Substitutions in a minibinder against a Bacteroidales polymerase nucleotidyl transferase domain-containing protein

Target sequence, possibly one domain of the full protein: MMTTDEYLQKLKQFKLQYAEEYGIERIGIFGSVARGEQTEDSDIDIYYEGKSLGLKSLVSFPAELEKFFDMPVDVVRKHKNLRPSFLKRIMSEIVYA

Starting binder, 94 residues: MSFREKMRAARIVREAVLELPPSIAAKLKFALIEQIRKRIGSFSVRELRLIAKRIRKSEWRIGPPKDPALKEARREFLKLAEELERAAERKARQ

Co-folded model of the target and the binder:
């Protein structure tokens, strides 16, 4: 099982390769992986800022991340309708790639 | 739909609530609810608990919807999470 830093290094590689295609402005890890509390059942919680590209953002981008990490991911794009307390929690623990 | 497909679908439906028109997002959510409800008996205790956790986590991350169909879909999704938790509890006792 990878460490937080190893996940972050892998996300940096993903960003270098895919940021332009998916319109990524900033991307980071939050949740259990960011806190070093990940288990075998954990998803990778990923937050990013960028334009919504319709189905490409909704379907293709999470699928590409799951392929890249070879494990489940849970992708959240910055959006005005995210619960404010959730956004505050993300910002308190996020580690940007 | 397999367990992994349902976990992915729950993530997609959450993002659909943010990204798609309310009527379309609500229909997708109701469809997912029915697919999971139909298969409750086929999931292990672990899987039932993971799906329920994913539902509650997803609903917590998004602000309360104003659209009536999305309100009802949220209500039914949380009810499904409770159904899954109860099923897990019953199965764990066997």
């Amino acid at each position: 099982m990878m460490t937080t830093d190893e996940y972050l290094q892998k996300l940096k590689q993903f960003k270098l390769q895919y940021a332009e295609e998916y319109g990524i402005e900033r991307i980071g890890i939050f949740g259990s992986v960011a806190r070093g509390e990940q288990t075998e059942d954990s998803d990778i919680d990923i937050y990013y800022e960028g334009k919504s590209l319709g189905l490409k953002s909704l379907v293709s981008f999470p699928a590409e991340l799951e392929k890249f990490f070879d494990m489940p991911v849970d992708v959240v794009r910055k959006h005005k309708n995210l619960r404010p307390s959730f956004l505050k929690r993300i910002m308190s623990e996020i580690v940007y790639a | 739909m397999s367990f992994r497909e349902k976990m992915r679908a729950a993530r997609i439906v959450r993002e659909a609530v943010l990204e798609l028109p309310p009527s379309i997002a609500a229909k997708l959510k109701f469809a997912l609810i029915e697919q999971i409800r139909k298969r409750i008996g086929s999931f292990s205790v672990r899987e039932l608990r993971l799906i329920a956790k994913r539902i509650r986590k997803s609903e917590w991350r998004i602000g309360p919807p104003k659209d009536p169909a999305l309100k009802e879909a949220r209500r039914e999704f949380l009810k499904l999470a409770e159904e899954l938790e109860r099923a897990a509890e019953r199965k764990a006792r066997q």

The site on the target ran from an acidic patch (Asp41, Asp43, Asp45, Glu66 and Asp74) across a strand to the His79–Arg83 loop and the helix bearing Phe86. Binder helix 1 presented Arg8, Arg11 and Arg14 to the acidic patch, while helix 3 added salt bridges and led into a loop that hydrogen-bonded to target Asn81 and Arg83. All structures, and all verdicts on whether binding improved, weakened or held, were computed rather than measured. Residues below belong to the binder unless assigned to the target.

1. The substitution p.Pro64Trp was predicted to be neutral, so the starting design remained the parent. Pro64, in the loop after helix 3, had only grazed target Arg83, and tryptophan found no lasting partner. Helix 1 gained packing around target Leu55 and Leu58, while Arg14 lost its hold on the target strand.

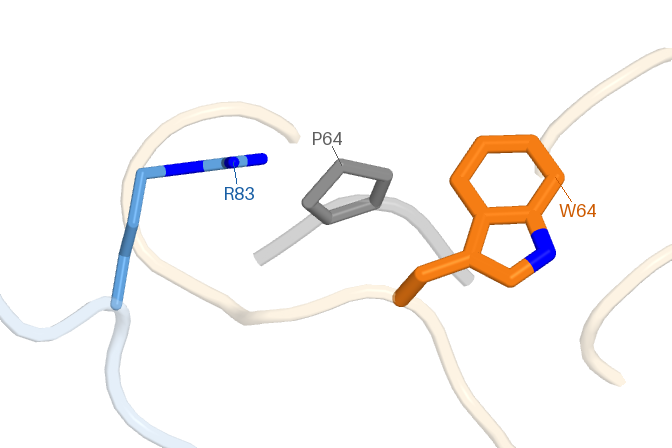
Close-up of p.Pro64Trp near target Arg83, with the old side chain in gray, the new one in orange and the target residue in blue. In every panel, a dashed line is a polar contact in that particular model; the description keeps to bonds found in a majority of the models.

2. The variant p.Ile62Phe ranked worse and was dropped. Ile62, in the same loop, had hydrogen-bonded through its backbone to target Arg83. The phenylalanine variant could not be placed reliably, so a poor fit for the bulky ring was only a conjecture.

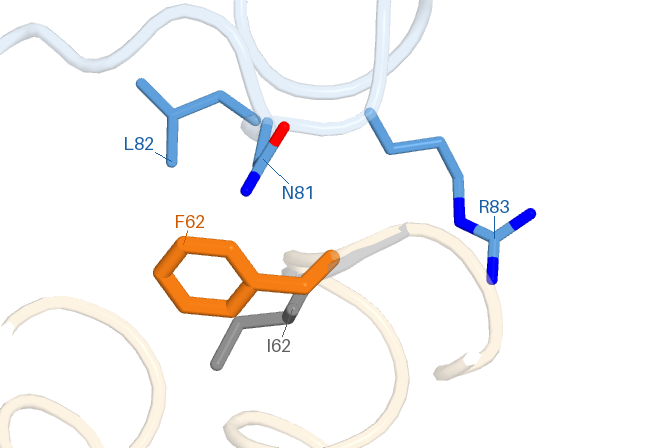
The substitution p.Ile62Phe beside target Asn81, Leu82 and Arg83.

3. With p.Glu19Asp, the design ranked about level with the parent, which was retained. The shorter acid on helix 1 kept the salt bridge to target Arg77 but lost the hydrogen bond to target Ser52, suggesting that this bond mattered little.

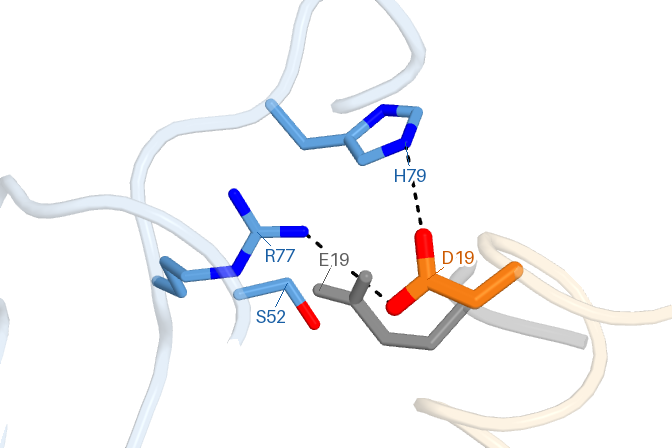
The substitution p.Glu19Asp with target Ser52, Arg77 and His79.

4. The variant p.Gly63Glu ranked better and became the parent. Glu63 preserved glycine's backbone hydrogen bond to target Asn81 and added packing against target Asn81, Arg83 and Pro84. Covering that surface with a side chain plausibly explained the gain. Elsewhere, Leu20 came to rest on target Leu58, and Trp60 stopped packing against target Arg83.

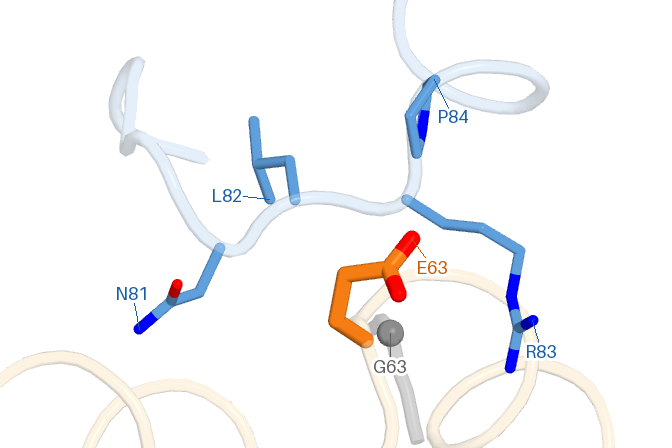
The substitution p.Gly63Glu alongside target Asn81 through Pro84.

5. The substitution p.Ile62Ala was predicted to be strongly deleterious and was discarded. The backbone bond to target Arg83 survived, but Arg11 lost its contacts with target Val73 and Asp74. Since isoleucine had made no steady side-chain contact with the target, its bulk may have served to support the binder's loop.

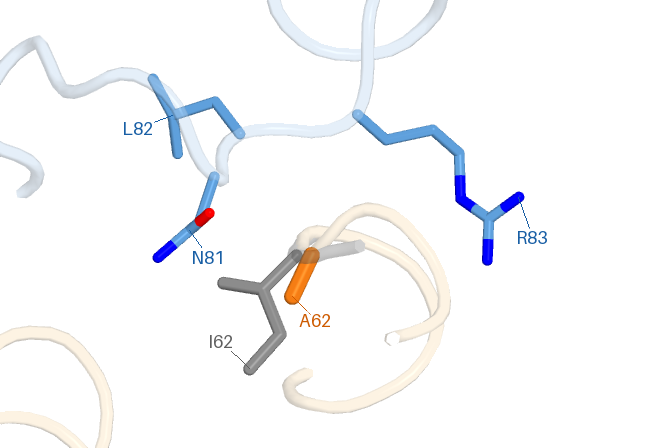
View of p.Ile62Ala with target Asn81, Leu82 and Arg83.

6. The pair p.Leu18Ser/p.Glu19Tyr ranked worse, leaving the parent in place. On helix 1, Ser18 gave up leucine's packing against target His79 and Asn81 and its backbone bond to that histidine. Tyr19 lay against target Ser52 and Leu58 but forfeited glutamate's polar contacts, including the bridge to target Arg77. Either substitution could have been responsible.

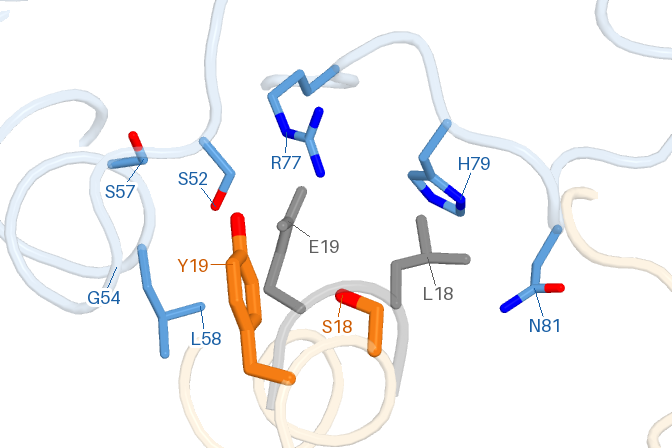
View of p.Leu18Ser/p.Glu19Tyr with target residues including Ser52, Leu58, Arg77, His79 and Asn81.

7. Together, p.Arg14Glu/p.Glu19Asp were predicted to be neutral and were not carried forward. Glu14 lost arginine's salt bridge to target Asp74 and its bond to the backbone of target Val75. Asp19 kept the bridge to target Arg77 and gained a bond to target His79. Arg54 and Lys57 now paired with target Asp74, perhaps compensating for the charge reversal.

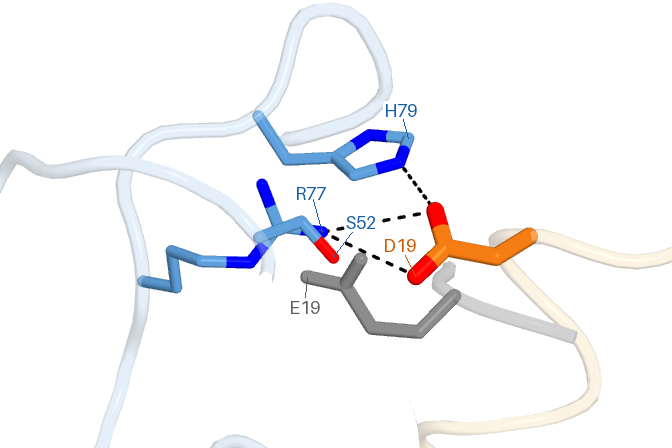
The p.Glu19Asp component near target Ser52, Arg77 and His79.

8. The variant p.Arg14Tyr/p.Arg61Lys ranked far worse and was set aside. Tyr14 kept none of arginine's contacts with the target strand, and Leu18 lost its bond to target His79. Lys61, at the end of helix 3, retained the bridge to target Asp74 but not the one to target Asp45. This variant alone could not apportion the cost.

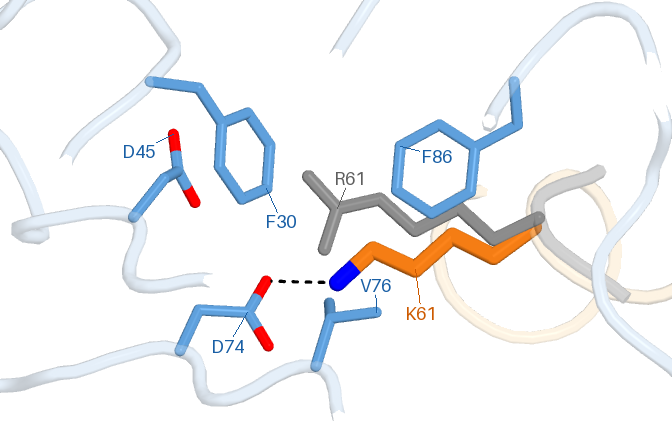
The p.Arg61Lys component among target Phe30, Asp45, Asp74, Val76 and Phe86.

9. For p.Arg8His/p.Glu63Lys, the ranking was essentially unchanged, and the parent stood. His8 merely brushed target Glu66, with which arginine had formed a salt bridge. Lys63 still lay against target Asn81 and Pro84 and added a bond to the backbone of target Lys80. Both changes may have been mild, or they may have offset each other.

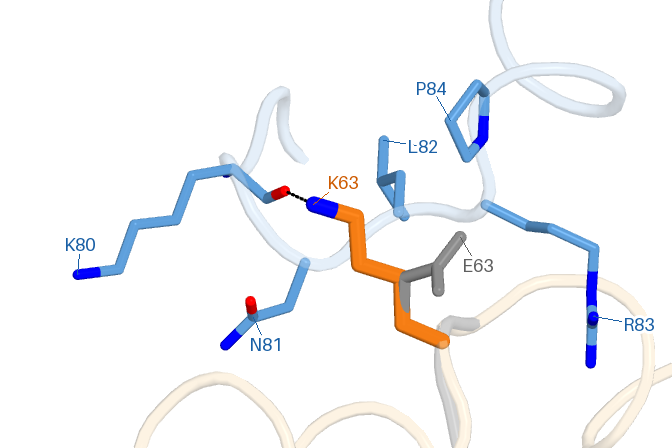
The p.Glu63Lys component beside target Lys80 through Pro84.

10. The substitution p.Ile62Asn ranked far worse and was rejected. Asparagine kept the backbone bond to target Arg83 and added a hydrogen bond to target His79, yet Arg11 and Arg14 lost contacts with target Asp74. An extra polar contact apparently could not replace hydrophobic bulk here.

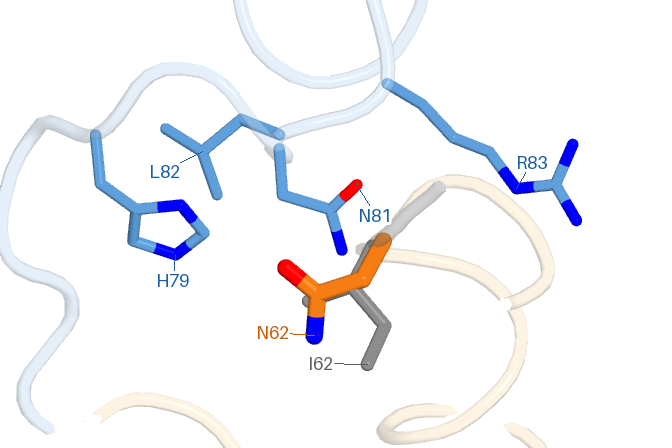
Close-up of p.Ile62Asn with target His79, Asn81, Leu82 and Arg83.

11. The variant p.Ile62Ser was predicted to be strongly deleterious, so the parent was kept. The backbone bond to target Arg83 again persisted, while Arg11 lost contacts with target Glu66, Val73 and Asp74. As with alanine and asparagine, a small or polar residue here seemed to unsettle the placement of helix 1.

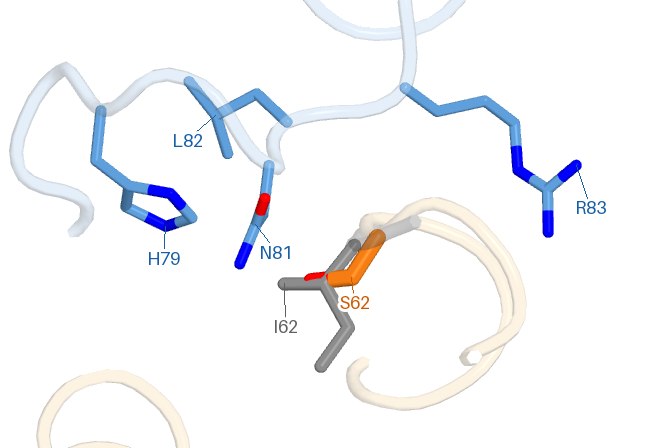
Close-up of p.Ile62Ser with target His79, Asn81, Leu82 and Arg83.

12. On its own, p.Arg61Lys ranked better and joined Glu63 in the parent. Like arginine, lysine bridged to target Asp74, paired backbones with target Arg83 and rested on target Phe86. It lost the bridge to target Asp45, so the contacts did not explain the gain. The result did implicate Tyr14 in the decline of variant 8, which came from the same parent.

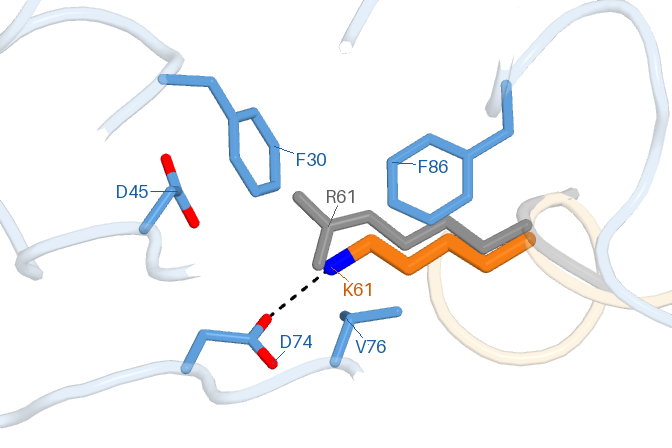
The substitution p.Arg61Lys among target Phe30, Asp45, Asp74, Val76 and Phe86.

13. The combination p.Arg14Gln/p.Glu63Met was predicted to be deleterious and was not kept. Gln14 lost the contacts with target Asp74 and Val75, whereas Met63 reproduced those of glutamate. That hinted at position 14, but the substitutions were not separated, and variant 7 had tolerated losing the same arginine.

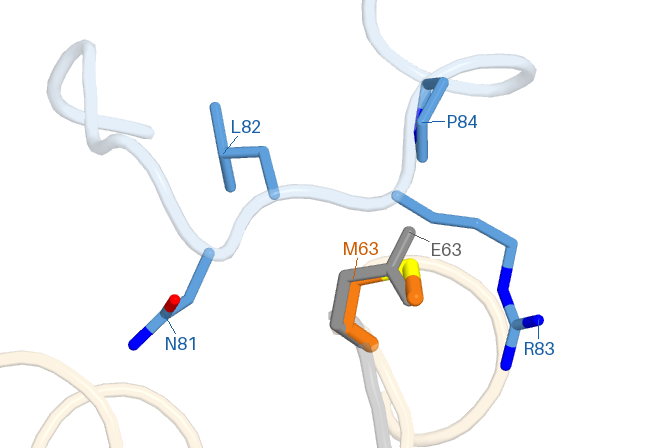
The p.Glu63Met component alongside target Asn81 through Pro84.

14. The substitution p.Ser23Pro ranked about the same as the parent and was not adopted. Neither residue at this helix 2 position made a lasting contact with the target, consistent with the lack of effect.

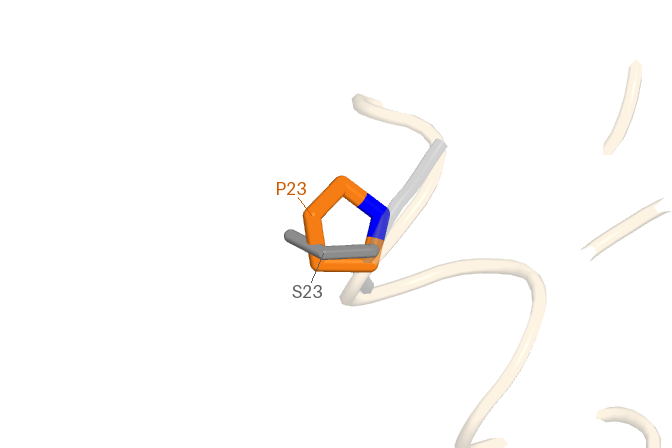
Close-up of p.Ser23Pro, with no target residue near enough to be drawn.

15. With p.Arg8Leu, the design ranked far worse, and Arg8 was retained. The salt bridge to target Glu66 gave way to glancing contacts with target Pro62 and Glu66. A purely hydrophobic side chain probably left that carboxylate without a suitable partner, whereas the histidine of variant 9 had at least been polar.

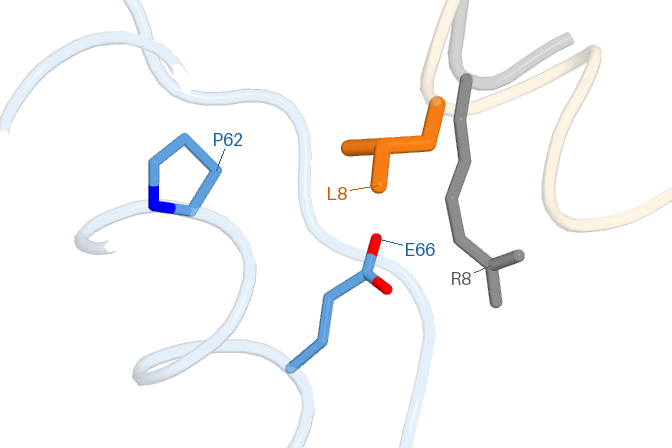
View of p.Arg8Leu near target Pro62 and Glu66.

16. The variant p.Arg8Tyr was predicted to be deleterious and was dropped. Tyrosine lay against target Glu66 and Pro72 in place of the salt bridge, and Arg11 lost its polar contacts with target Glu66 and Val73. The ring's packing may have made the penalty smaller than leucine's.

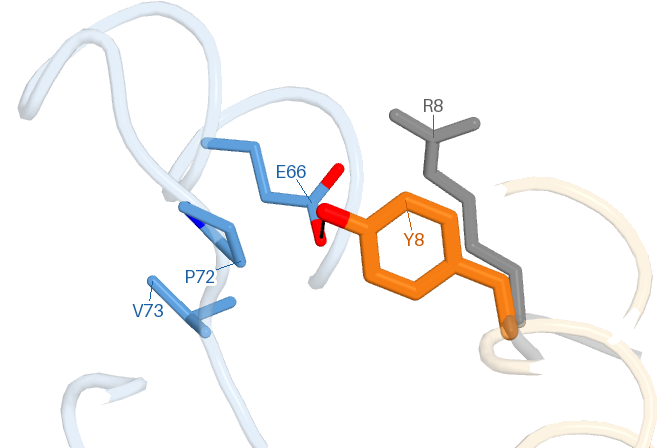
View of p.Arg8Tyr near target Glu66, Pro72 and Val73.

17. The pair p.Ile51Leu/p.Ile62Leu was predicted to be beneficial and was adopted. Position 51, in helix 3, had no steady target contact before or after, and Leu62 kept the backbone bond to target Arg83. Arg11 exchanged its bridge to target Glu66 for one to target Asp74, and Trp60 regained packing against target Arg83. Altered packing within the binder was a possible cause, though neither leucine could be credited alone.

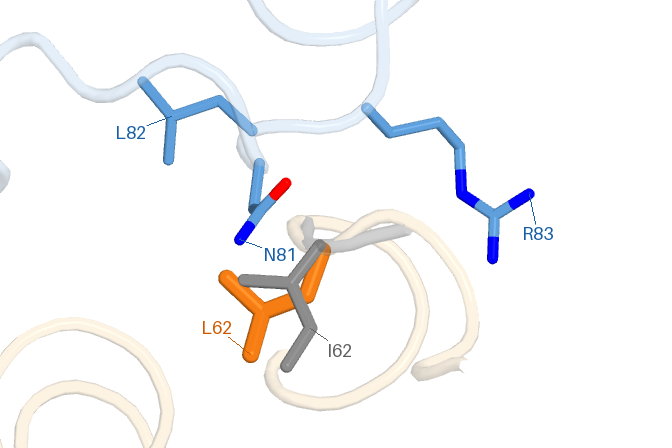
The p.Ile62Leu component beside target Asn81, Leu82 and Arg83.

The best design overall was variant 17, carrying p.Ile51Leu/p.Arg61Lys/p.Ile62Leu/p.Gly63Glu. It ranked far better than the start, and its interface was predicted with confidence.

Final sequence: MSFREKMRAARIVREAVLELPPSIAAKLKFALIEQIRKRIGSFSVRELRLLAKRIRKSEWKLEPPKDPALKEARREFLKLAEELERAAERKARQ

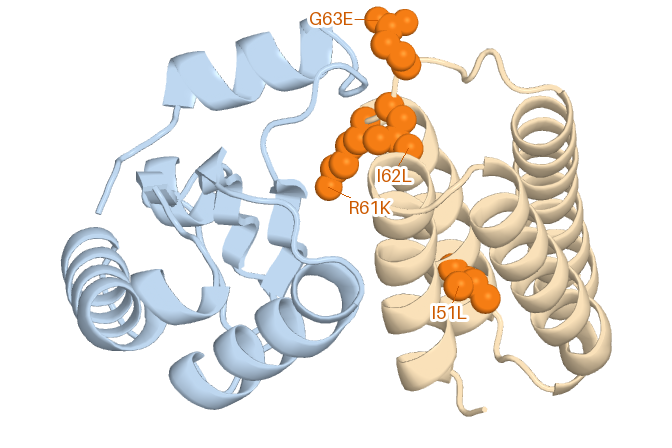
The whole final complex, with the target in pale blue, the binder in pale orange and the side chains that differ from the start as orange spheres.

Against this target, the predictions favored basic side chains facing the acidic patch: Arg8 at target Glu66, Arg11 and Arg54 at target Asp43, and Arg11, Arg14 and Lys61 around target Asp74. Lysine outranked arginine at position 61. Nearby, Leu18 covered target His79 and Asn81, Leu20 met target Leu58, and either acid at position 19 paired with target Arg77.

They also favored backbone hydrogen bonds from positions 60–63 to target Asn81 and Arg83, with Trp60 lying against target Phe86. Position 62 did best with a bulky aliphatic residue, either isoleucine or, alongside Leu51, leucine. Position 63 benefited from a side chain long enough to reach target Pro84, with glutamate the best-supported choice. The changes to avoid, by these predictions, were small or polar residues or phenylalanine at 62, leucine or tyrosine at 8, tyrosine at 14, and the pairs p.Leu18Ser/p.Glu19Tyr and p.Arg14Gln/p.Glu63Met.